The surface that the binder covers on the EH domain of PAN1, an actin cytoskeleton-regulatory protein from Yarrowia lipolytica, is mostly helical, with nonpolar and aromatic side chains set among polar and charged ones. All structures and binding outcomes here come from computation, and none has been measured.

Target sequence: EKQIYDGIFMAWDKKRAGAIDGDTAIKIFTQSGLNRADLEAIWTLSDPSNKGRLDRDEFAVAMHLIYRHLNGYPIPSRLPPELVPPSSKN

Starting minibinder, 88 residues: MSDEEKAIRQLERLASDPRSRATAVIYFMLLLGGISERTKRKMVEIIKRVIRAASPAQKRRILRLLARAQRAPPSPEVAELLRELEAS

The predicted pose of the binder on its target:
């Protein structure tokens, strides 16, 4: 599943910046058909520092949450510990 | 192998497993706009095969996924797949 999310990341990160900015992320997430409130909740969980960009690991978190929601699972109020990116341990 | 070739192979893997048909559709939808027209064409044909093989329950799920994307800025590829569902 990480391979699926990484493939999407690579297709959209054409400049190889290592991160997807908020404008690009909005385009990708909107294609899922989720409403704005759900997408904003997912963004907040994925970019807790509000940097306005998602790196590869943060993007994978966002995609996982979108995928689960499209499969009928609710968006959690807090990120499950197993999904917290290593960068957030600092 | 190019990133788009890797993406096509990944889609083929998802499409070949009856348990991942809905995931294949989600993967395709999230790739749109980030892939070439040539790759879009190849992927549409893969998803058409998924639709033709899908059970009635899977078709209903695929319809829900694609109809959600139609409410977003619509794409010709999604419209084409919706027509394939209607015909199947």
């Amino acid at each position: 599943e990480k391979q699926i999310y990484d493939g999407i990341f690579m297709a959209w990160d054409k400049k190889r910046a290592g991160a997807i900015d908020g404008d690009t992320a909005i385009k990708i997430f909107t294609q899922s058909g989720l409403n704005r409130a759900d997408l904003e909740a997912i963004w907040t969980l994925s970019d807790p520092s509000n940097k306005g960009r998602l790196d590869r690991d943060e993007f994978a978190v966002a995609m996982h949450l979108i995928y689960r929601h499209l499969n009928g699972y609710p968006i959690p109020s807090r990120l499950p510990p197993e999904l917290v990116p290593p960068s957030s341990k600092n | 192998m190019s990133d788009e070739e890797k993406a096509i192979r990944q889609l083929e893997r998802l499409a070949s497993d009856p348990r991942s048909r809905a995931t294949a559709v989600i993967y395709f939808m999230l790739l749109l706009g980030g892939i070439s027209e040539r790759t879009k064409r190849k992927m549409v044909e893969i998803i058409k095969r998924v639709i033709r093989a899908a059970s009635p329950a899977q078709k209903r799920r695929i319809l829900r996924l694609l109809a959600r994307a139609q409410r977003a800025p619509p794409s010709p590829e999604v419209a084409e797949l919706l027509r394939e569902l209607e015909a199947s």

Each candidate makes one mutation in the template, the best design so far.

## Candidate 1: I35→Y

How does I35→Y compare with the template in affinity?

Result: It is predicted to fall short. This binder loop isoleucine only grazes target A11, yet with tyrosine the binder cannot be placed reliably. The ring may be too bulky for the loop.

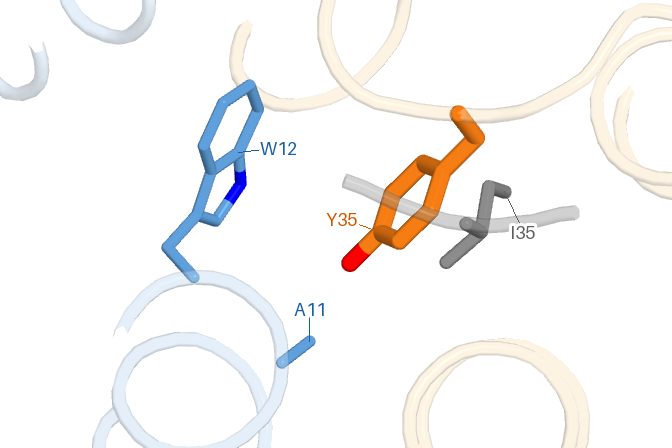
I35→Y near target A11 and W12, with the old side chain gray, the new one orange and target residues blue. The close-ups each come from a single predicted structure, whose polar contacts are dashed; a bond that most other predictions lack is treated as absent in the text.

## Candidate 2: Y27→H

Is the Y27→H candidate a stronger or weaker binder than the template?

Result: Stronger, in the prediction, so it becomes the template. In binder helix 2, histidine keeps tyrosine's contacts with target I4 and I8 and adds a hydrogen bond to target Y67. That tyrosine loses its bond to binder T23 but gains contact with binder L30. The smaller ring probably places a polar atom better while preserving the packing.

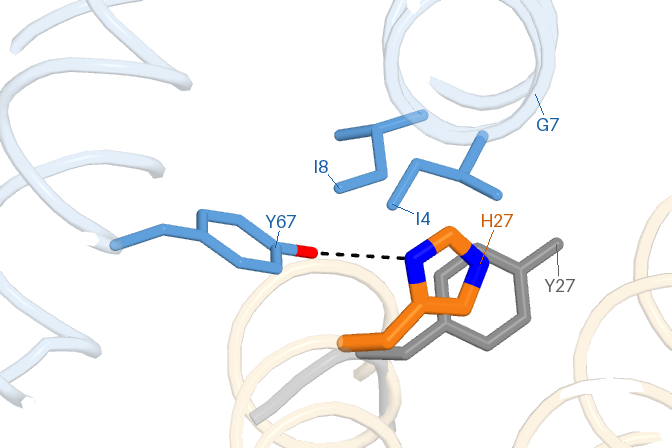
Y27→H with target I4, G7, I8 and Y67.

## Candidate 3: G34→I

What does G34→I do to affinity?

Result: It sharply lowers predicted affinity. The backbone of this binder loop glycine hydrogen-bonds to target K14, whereas isoleucine leaves no trustworthy binding arrangement. The loop may need a backbone shape or tight clearance that glycine allows.

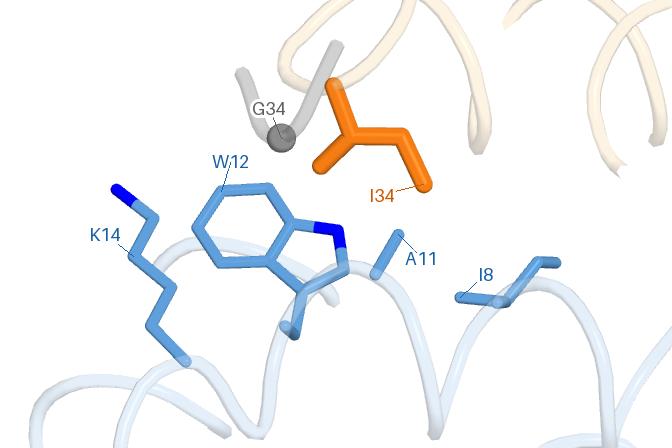
G34→I with target I8, A11, W12 and K14.

## Candidate 4: R61→N

Does the R61→N candidate hold onto the target as well as before?

Result: Yes, about as well in the model, and the template stays. Shortening this residue in binder helix 4 removes its hydrogen bond to target N71. Binder R64 gains one to the backbone of target L70, perhaps compensating.

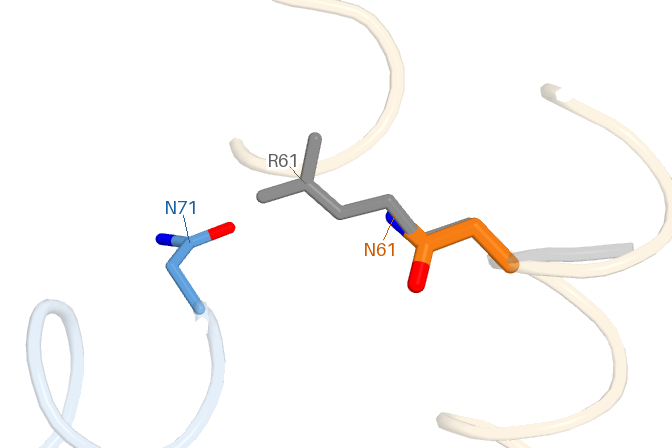
R61→N with target N71.

## Candidate 5: P73→A

If built, would the P73→A candidate beat the template at binding?

Result: Most likely yes, by a wide predicted margin, and it becomes the template. This binder loop proline has no lasting target contact, while alanine rests against target T30 and Q31. Binder R68 gains a salt bridge to target D38 and binder A72 meets target G33, though binder M29 and L30 lose contacts. Removing proline's ring plausibly frees the backbone to settle against the target.

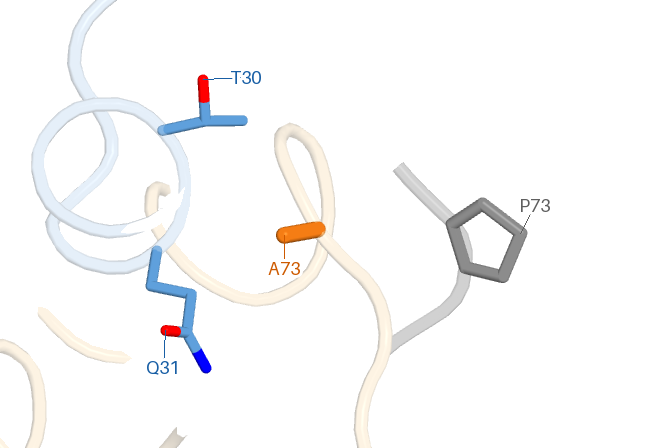
P73→A with target T30 and Q31, the old binder overlaid on the new pose.

## Candidate 6: A69→I

Is it true that A69→I would leave binding unaffected?

Result: No, predicted binding drops steeply. In binder helix 4, alanine skims target Q31, S32 and G33, and isoleucine only Q31 and S32. Elsewhere, binder D3, M29 and L30 each lose a contact, suggesting that the branched side chain nudges the binder out of position.

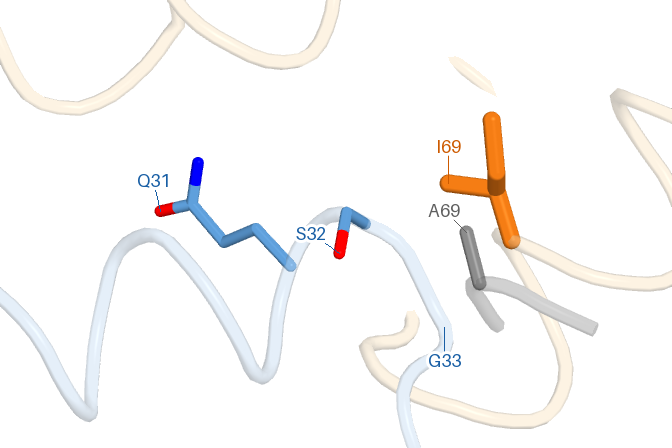
A69→I with target Q31, S32 and G33.

## Candidate 7: G34→L

How does G34→L measure up against the template in affinity?

Result: It is predicted to fall far short. Where binder G34 offers a backbone hydrogen bond to target K14, leucine yields no dependable complex. Leucine branches farther from the backbone than isoleucine, so their shared problem is probably added bulk or lost flexibility.

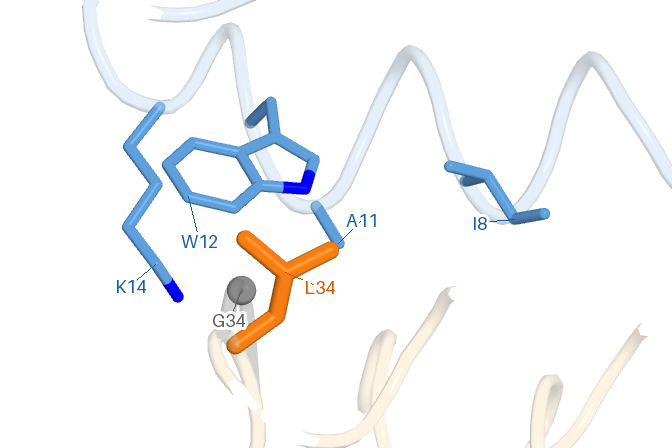
G34→L with target I8, A11, W12 and K14.

## Candidate 8: L31→Q

Does L31→Q make a stronger or weaker binder?

Result: Much weaker, as modelled. In binder helix 2, glutamine still touches target I8 as leucine does, but contacts elsewhere disappear, including the bridge from binder R68 to target D38. A polar amide is costly to remove from water and likely suits this oily patch poorly.

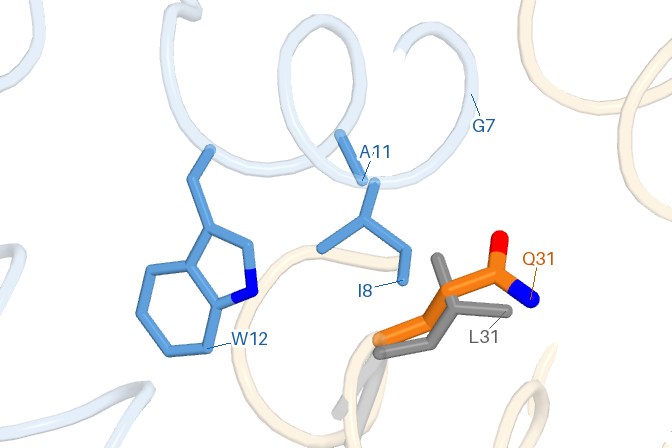
L31→Q with target G7, I8, A11 and W12.

## Candidate 9: R68→N

What happens to affinity with R68→N?

Result: Computed affinity rises, and the mutation joins the template. From binder helix 4, arginine touches target G33 and L70, hydrogen-bonds to target H69 and the G33 backbone, and pairs with target D38. Asparagine keeps only the packing against G33, while binder M29 regains a backbone hydrogen bond to target Q31. These contacts do not readily explain the gain, though immobilizing and dehydrating arginine may cost more than its bonds repay.

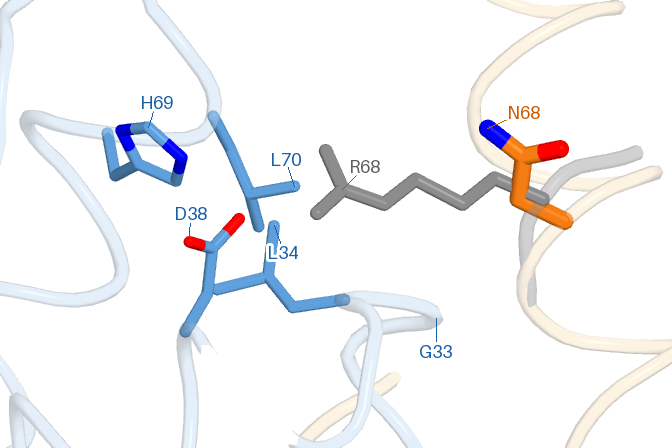
R68→N with target G33, D38, H69 and L70.

## Candidate 10: K6→F

Does the binder hold on as well with K6→F?

Result: Yes, predicted binding is about level, and the template stays. In binder helix 1, lysine makes no persistent target contact and phenylalanine merely brushes target Q3. The ring presumably buries too little surface to matter.

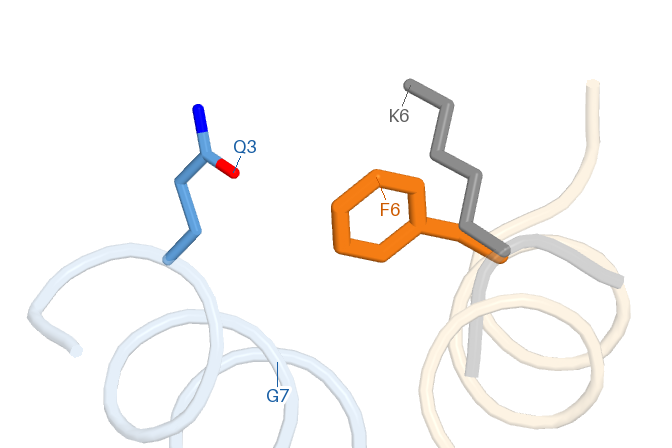
K6→F with target Q3 and G7.

## Candidate 11: L30→F

Would the L30→F candidate, once built, outdo the template?

Result: Probably not; it is expected to bind less well. From binder helix 2, leucine nestles among target I8, I28, S32 and Y67, with a backbone hydrogen bond to target W12. Phenylalanine keeps these and also reaches target Q31, M63 and I66, but binder M29 and A73 lose their interactions with that Q31. The larger ring may fill the pocket at its neighbours' expense.

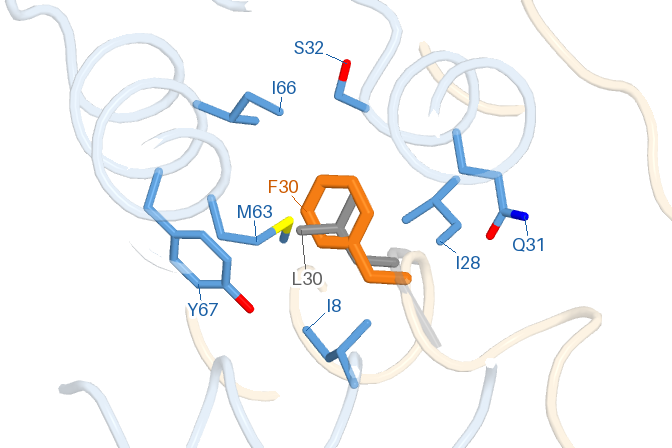
L30→F with target I8, I28, Q31, M63, I66 and Y67.

## Candidate 12: L30→I

Would L30→I leave binding unaffected?

Result: No, modelled binding drops greatly. Isoleucine loses leucine's contact with target I28, although it gains target M63 and a backbone hydrogen bond to target Q31. Binder H27 also parts from target I4. Since these side chains are the same size, the pocket seems sensitive to shape.

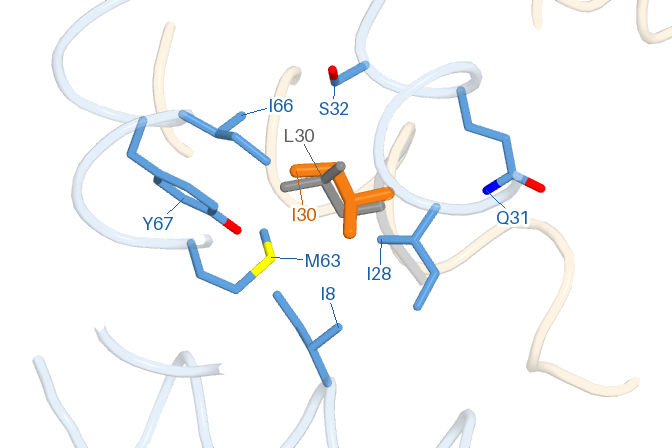
L30→I with target I8, I28, Q31, S32, M63 and Y67.

## Candidate 13: L31→F

How does affinity with L31→F compare with the template's?

Result: It falls far below in the prediction. Phenylalanine retains the binder leucine's contact with target I8 and adds target G7 and A11, so the contacts alone do not explain the loss. Taken with the glutamine result, this suggests a need for a nonpolar side chain of moderate size.

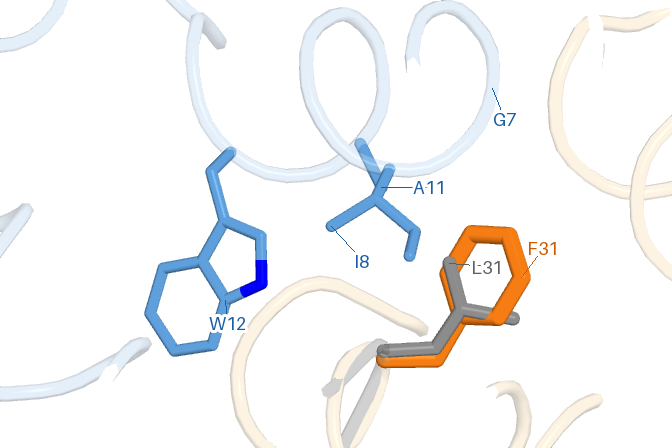
L31→F with target G7, I8, A11 and W12.

## Candidate 14: M29→N

Is the M29→N candidate stronger or weaker than the template?

Result: Neither; it is predicted to be about on par and is not kept. In binder helix 2, asparagine gives up methionine's contact with target S32 but preserves the backbone hydrogen bond to target Q31. The backbone may matter more than the side chain here.

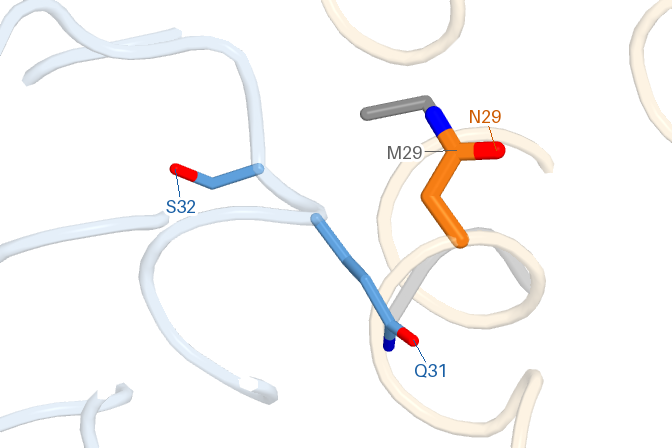
M29→N with target Q31 and S32.

## Candidate 15: D3→E

What does D3→E do to affinity?

Result: It leaves computed affinity about unchanged, so aspartate stays. In binder helix 1, both acids lie against target M10, but glutamate loses the salt bridge to target R16. Either that bridge contributes little, or a new hydrogen bond from binder R61 to the target L70 backbone may offset its loss.

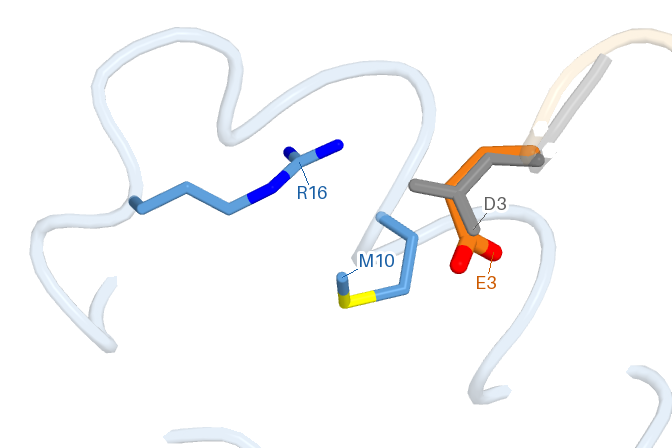
D3→E with target M10 and R16.

## Candidate 16: L30→R

Does the L30→R candidate still grip the target as well?

Result: No, its predicted grip is far poorer. Binder L30 sits among target I8, I28, S32 and Y67, while arginine gives no credible placement. A long, charged side chain probably mismatches this largely nonpolar pocket in both shape and chemistry.

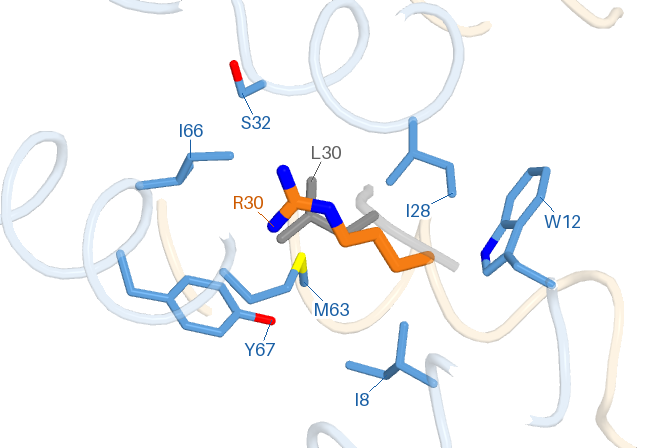
L30→R with target I8, W12, I28, M63 and Y67.

## The resulting design

The best design overall is candidate 9, carrying Y27→H/R68→N/P73→A. It is predicted to bind far better than the start, with a confidently modelled interface.

Final sequence: MSDEEKAIRQLERLASDPRSRATAVIHFMLLLGGISERTKRKMVEIIKRVIRAASPAQKRRILRLLANAQRAAPSPEVAELLRELEAS

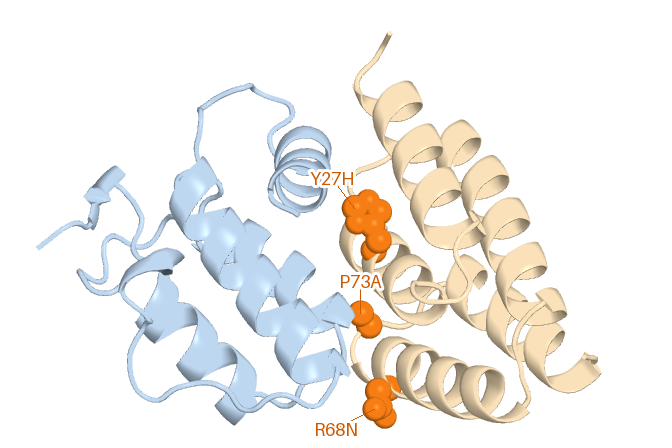
The whole final complex, with the target pale blue, the binder pale orange and side chains that differ from the start as orange spheres.

## What does this target want?

The predictions favor an interface built around binder helix 2. Its L30 fits the pocket lined by target I8, I28, S32 and Y67, and its L31 covers target I8. Leucine beats every replacement tried at either position. Binder H27 supplies a compact ring that both packs and hydrogen-bonds. Binder T23 and I26 also meet target Y67, but go untested.

Beyond that helix, the predictions favor small residues on the binder: glycine at 34, alanine at 69 and 73, and asparagine over arginine at 68. Binder positions 3, 6, 29 and 61 tolerate the one substitution tried at each.

They argue against added bulk at binder positions 34, 35 and 69, and against polar, charged or differently shaped substitutes for the central leucines, even when those substitutes touch more of the target.